# Fitting a nanobody to a helical face of Protease I

The site on Protease I from Proteiniclasticum poses a mixed chemical problem. Its helices present aromatic and aliphatic side chains close to acidic and basic ones, with a short strand and a loop alongside. A binder has to cover the greasy surface without stranding charged groups away from water. Here the binder is a 115-residue nanobody, and all structures and binding effects are computed, not measured.

Target sequence: MKILSFVADIFEDLELWYPLIRLKEEGWEVDVVALDKKKVYTGKYGLKAEANKTYDEVKSEDYDGLLIPGGYAPDILRVEEDCIRLTKEFNEQGKPIGMICHAGWVPVTADILRGKTGTSTKKIKADLEGAGMTWVDKEVVVSENIISSRSPKDLHVYTTAFIDEVKKYKEGK

Starting nanobody: QVQLVESGGALVQPGGSLRLSCAASGFTFKIHIVRWYRQAPGKEREWVAGMVPSFDITSYEDSVKGRFTISRDDARNTVYLQMNSLKPEDTAVYYCNVFSRGEYWGQGTQVTVSS

Residues are numbered sequentially along each chain, not by an antibody scheme. In the starting model, the nanobody's CDR1 lies over target L14, W17, Y18 and I21, and CDR2 runs from target K24 across W17 to the strand at L47 and K48. CDR3 reaches target L14, Y18, L155 and H156, while the binder's framework residue W47 rests on target Y45 and G46.

Every mutation is in the binder. Each design is made from and compared with the baseline, the best design so far.

## The CDR3 edge and CDR2

The R101F substitution is predicted to reduce affinity for the target sharply. In the baseline, this CDR3 arginine lies against target H156. With phenylalanine, the model finds no reliable placement for the nanobody, so there are no new contacts to read. Possibly this edge of the site needs a flexible, polar side chain. R101 stays.

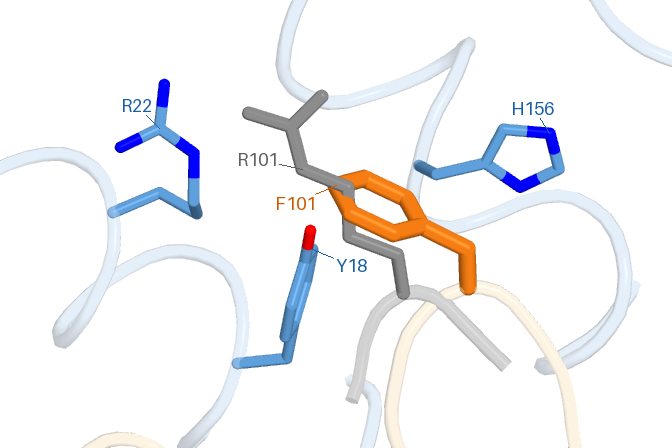
R101F, overlaid on the earlier design's pose near target Y18, R22 and H156, with the old side chain gray, the new one orange and target residues blue. Here and below, any dashes link polar atoms that lie close in one sampled model; the description keeps to bonds found in a majority of the models.

With F55L, the binder is predicted to grip the target far worse. The CDR2 phenylalanine spreads across target W17, L20, I21 and K24, whereas the leucine variant has no trustworthy pose. Leucine is also hydrophobic, so the loss may reflect its lack of a broad, flat ring. F55 stays.

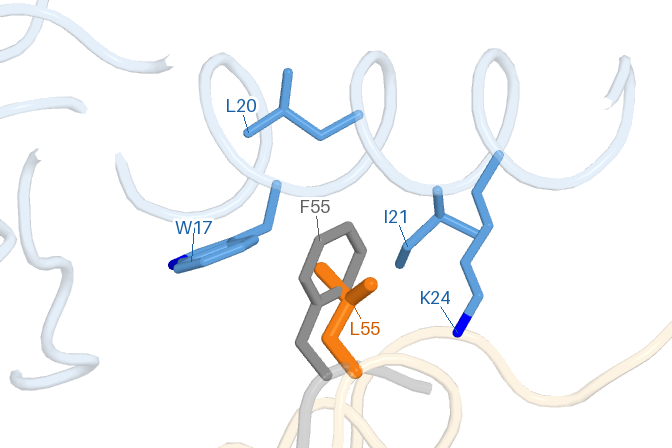
F55L beside target W17, L20, I21 and K24.

Predicted binding verdict for G50A: worsened. This CDR2 glycine only grazes target L47, and alanine's methyl group makes firmer contact with it. Added contact need not help: the methyl may crowd a close approach, or the backbone may need glycine's freedom. The baseline keeps G50.

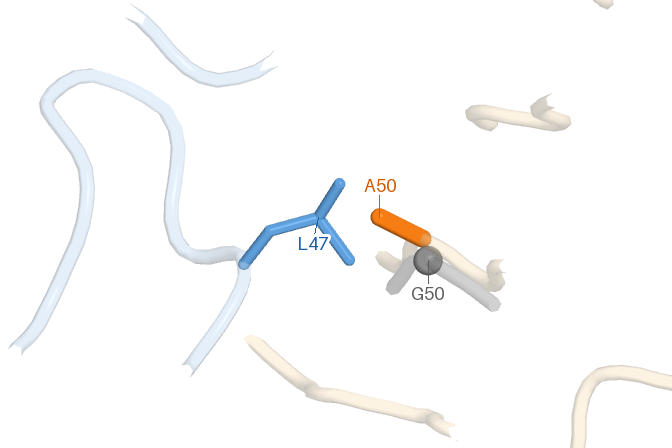
G50A beside target L47.

Our model estimates that I57M boosts binding greatly. Isoleucine at this CDR2 position touches target W17, while methionine reaches both W17 and L47. Its longer, unbranched chain seems suited to spanning helix and strand. Elsewhere, binder R35 gains a salt bridge with target D13, binder Y37 a hydrogen bond to the backbone of target Y45, and binder W47 a contact with target K48. The I57M design becomes the baseline.

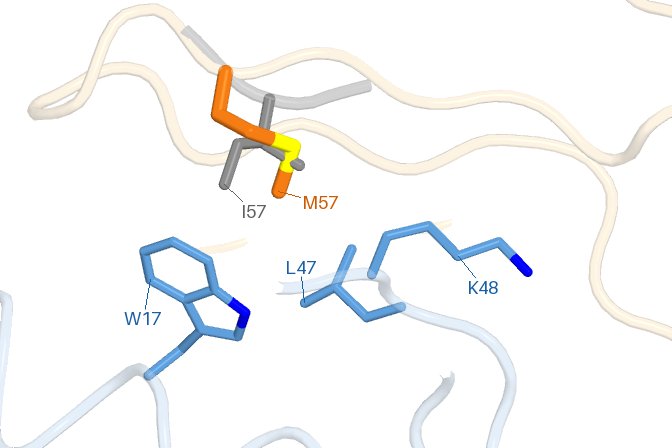
I57M with target W17, L47 and K48.

V52I is expected to leave the complex about as stable as before. Valine and isoleucine at this CDR2 position both lie against target W17 and I21. Binder R101 gains a hydrogen bond to target H156, but binder I33 and R35 lose target L14, and binder W47 loses target Y45. The extra carbon appears to redistribute contact without a net gain, and V52 stays.

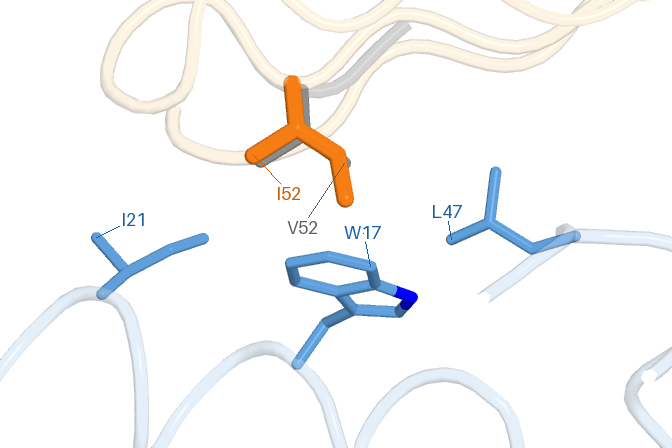
V52I with target W17, I21 and L47.

## CDR1 and CDR3 over the helices

The prediction suggests that F29S leaves affinity lower. Neither side chain at this CDR1 position makes lasting contact with the target. Even so, the hydrogen bond from binder Y37 to target Y45 disappears, as does the contact between binder W47 and target K48. Any effect is presumably indirect, perhaps through the shape of the loop. The baseline is unchanged.

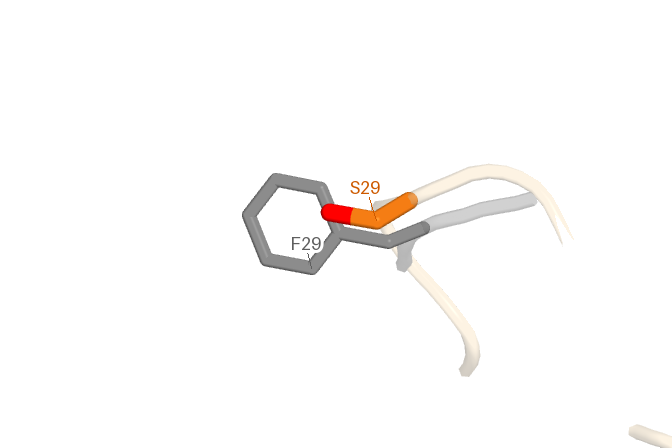
F29S, with no target residue near enough to draw.

The R35I substitution is predicted to enhance affinity. This CDR1 arginine forms a salt bridge with target D13 and touches target L14 and L47. Isoleucine keeps only L14, and the nanobody shifts its pose. Binder W47 now reaches target L14, and binder H32 trades target Y18 for contact with R22 and a hydrogen bond to E25. The salt bridge from binder K30 to target E25 is lost, along with the hydrogen bond from binder Y37.

A compact hydrocarbon may suit the surface around target L14 better than a long charged chain, though the shift makes the cause hard to isolate. R35I joins I57M in the baseline.

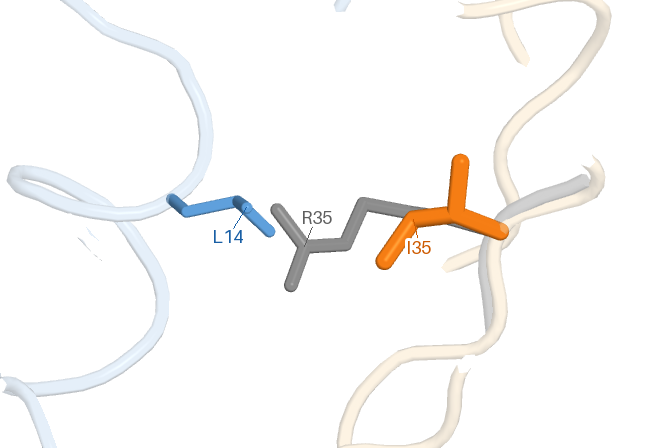
R35I beside target L14, with the old binder overlaid on the new pose.

With F99L, the modelled grip on the target is far worse. The CDR3 phenylalanine sits among target L14, Y18 and L155, and with leucine the nanobody cannot be placed with any certainty. The smaller side chain probably cannot span that hydrophobic cluster as the ring does. F99 stays.

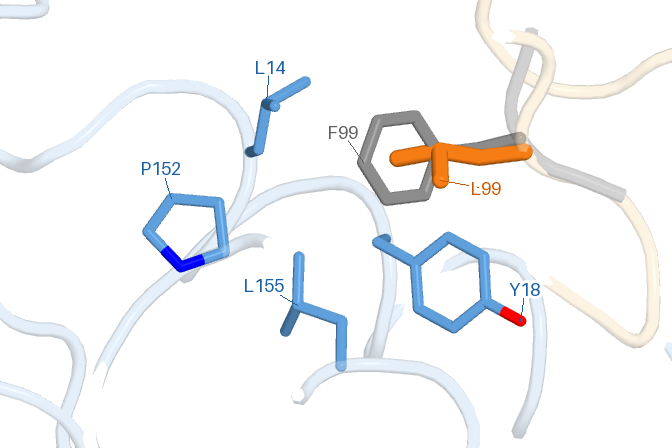
F99L among target L14, Y18, P152 and L155.

For S100I, the computed verdict on binding is much worsened. This CDR3 serine hydrogen-bonds to target Y18 through its backbone, and the isoleucine variant yields no dependable pose. Isoleucine has the same backbone groups, so the old contact does not explain the loss by itself. A bulky, branched side chain may disturb the loop's conformation. S100 stays.

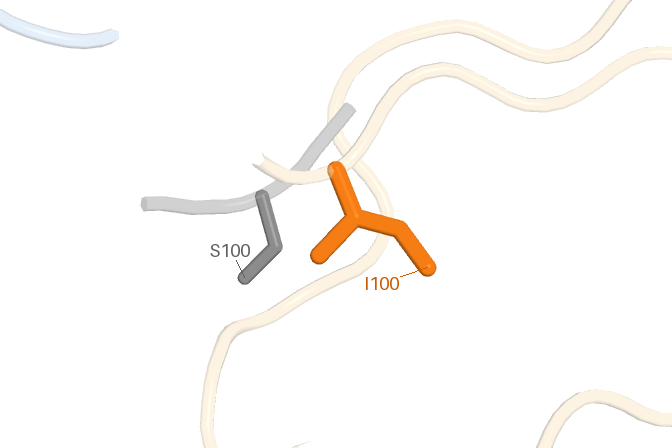
S100I, with no target residue near enough to draw.

Our model estimates that I35L diminishes binding greatly. Isoleucine touches target L14, whereas leucine touches target L47 instead. Binder W47 loses both of those target leucines, and binder H32 loses target R22. New contacts from binder K30, W47 and V52, to target E25, G46 and W17 respectively, apparently do not compensate. Since the side chains are isomers, the position seems sensitive to where the chain branches. I35 stays.

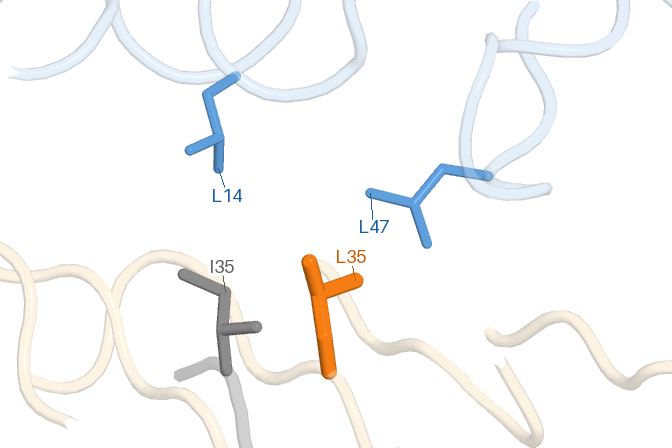
I35L with target L14 and L47.

## CDR2 and its neighboring loops

Together, M57S and F99Y are expected to weaken the complex severely. Methionine's contacts with target W17, L47 and K48 give way to a serine hydrogen bond to the K48 backbone. At binder position 99, tyrosine keeps target L14 and Y18 but loses L155. Binder V52 gains target W17, while binder H32 loses target R22. Both mutations add a hydroxyl and give up nonpolar contact, so either could be responsible. Neither is kept.

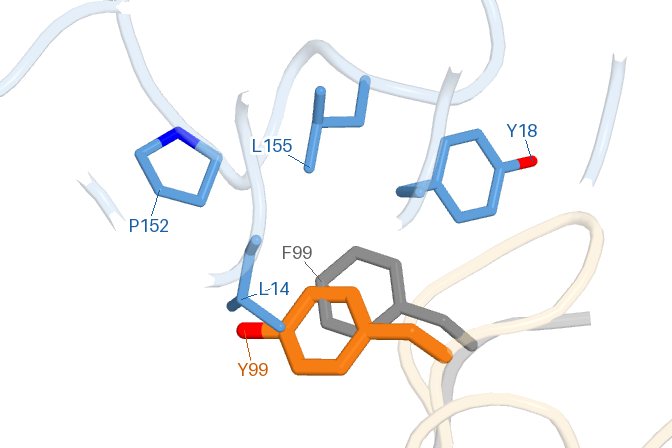
F99Y, one of the paired mutations, among target L14, Y18, P152 and L155.

It would seem from the model that F29S combined with V52I leaves affinity higher. Binder position 29 remains out of steady contact. In this baseline, binder V52 touches only target L47, and isoleucine extends that contact to W17 and I21.

Earlier, V52I alone was predicted to be neutral and F29S alone harmful, but both were tried before R35I shifted the pose. Isoleucine may now have a gap to fill, although neither mutation is tested separately in this setting and neither can take the credit. Both enter the baseline.

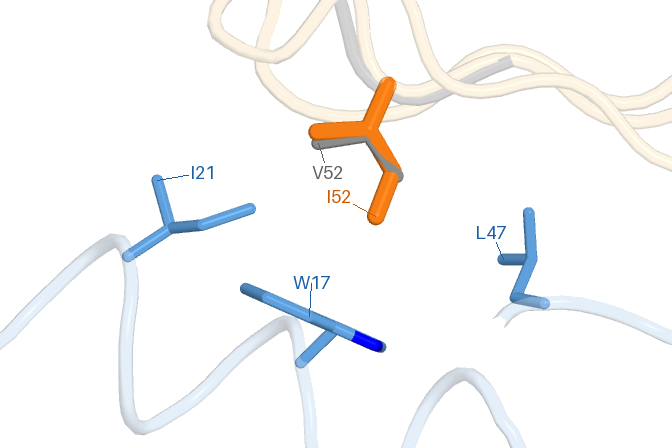
V52I, one of the paired mutations, with target W17, I21 and L47.

The F55Y and S100P substitutions together are predicted to reduce affinity sharply. Tyrosine keeps phenylalanine's contact with target W17 and adds a hydrogen bond to target K24. Proline loses serine's backbone hydrogen bond to target Y18 and only brushes that residue, and binder F99 loses target L155. Proline constrains a loop and lacks a backbone NH, which could matter here, but its effect cannot be separated from tyrosine's. Neither is kept.

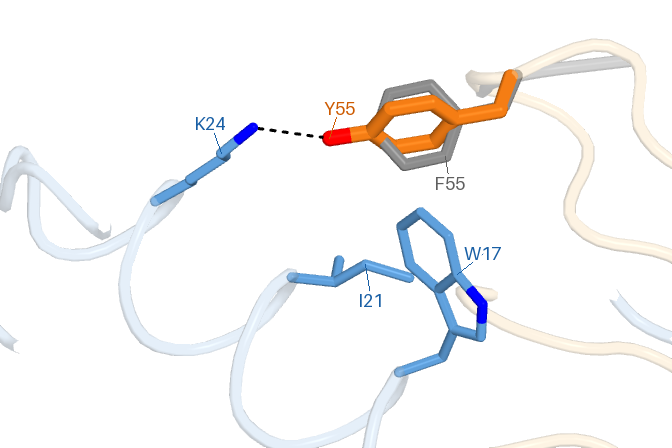
F55Y, one of the paired mutations, near target W17, I21 and K24.

## The charged rim and CDR1

With R101Y, the binder is expected to grip the target far worse. In the current pose, the arginine forms salt bridges with target E25 and E26, despite lying against the like-charged target R22. Tyrosine keeps the R22 contact and hydrogen-bonds to E25 and, through its backbone, to Y18. Binder H32 gains contact with target Y18 and E25, while binder S100 loses its bond to Y18. Neutral hydrogen bonds appear to be a poor substitute for charge pairing here. R101 stays.

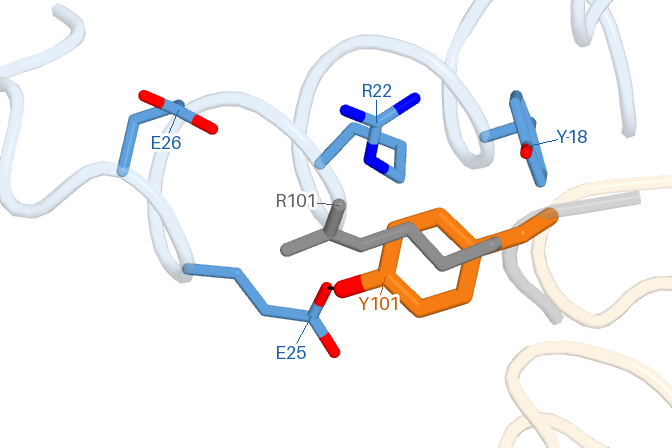
R101Y with target Y18, R22, E25 and E26.

The predicted binding verdict for V34A is steady. Neither valine nor alanine at this CDR1 position holds a contact with the target. The backbone hydrogen bond from binder S100 to target Y18 drops out with no evident cost, so that bond alone seems unlikely to explain the losses in the designs mutated at position 100. The baseline keeps V34.

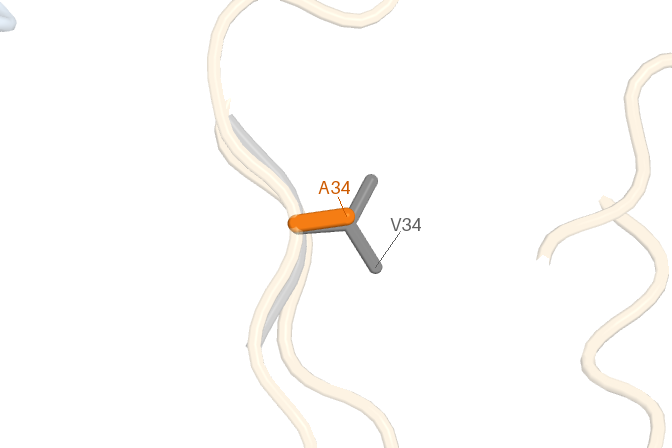
V34A, with no target residue near enough to draw.

## What the target asks of a binder

The best design carries F29S, R35I, V52I and I57M. It is predicted to bind far better than the starting nanobody, and its interface is modelled with confidence.

Final nanobody: QVQLVESGGALVQPGGSLRLSCAASGFTSKIHIVIWYRQAPGKEREWVAGMIPSFDMTSYEDSVKGRFTISRDDARNTVYLQMNSLKPEDTAVYYCNVFSRGEYWGQGTQVTVSS

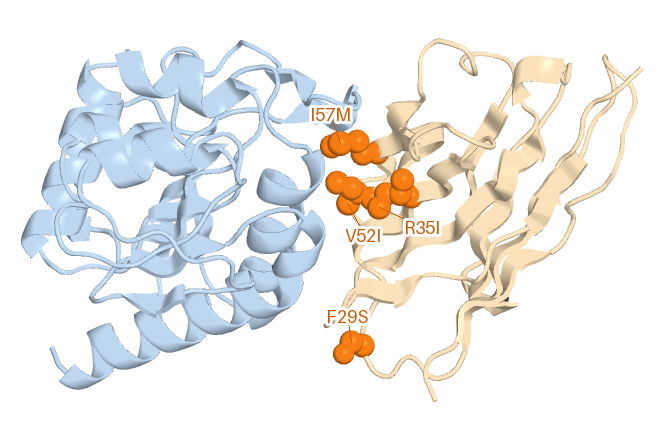
The whole final complex, with the target pale blue, the binder pale orange and side chains that differ from the start shown as orange spheres.

The predictions favor well-fitted hydrophobic cover over target L14, W17, Y18, I21 and L47. On the binder, that means a long, flexible methionine at 57 linking target W17 to the strand, and isoleucine at 35 against target L14. Phenylalanine is preferred to leucine at both 55, against target W17, and 99, among target L14, Y18 and L155. Binder I33, W47 and I52 complete the patch, though I52 is favored only in company with S29 and after the shift in pose.

At the rim, the predictions favor arginine at binder position 101, facing target E25 and E26, with binder H32 also hydrogen-bonding to E25. Small residues suit binder positions 50 and 100, where glycine and serine remain.

The models argue against aromatic replacements at 101, leucine at 35 and added bulk at 50 or 100. They also discourage trading nonpolar cover for an isolated hydrogen bond, and assuming that a mutation's effect in one pose will hold in another.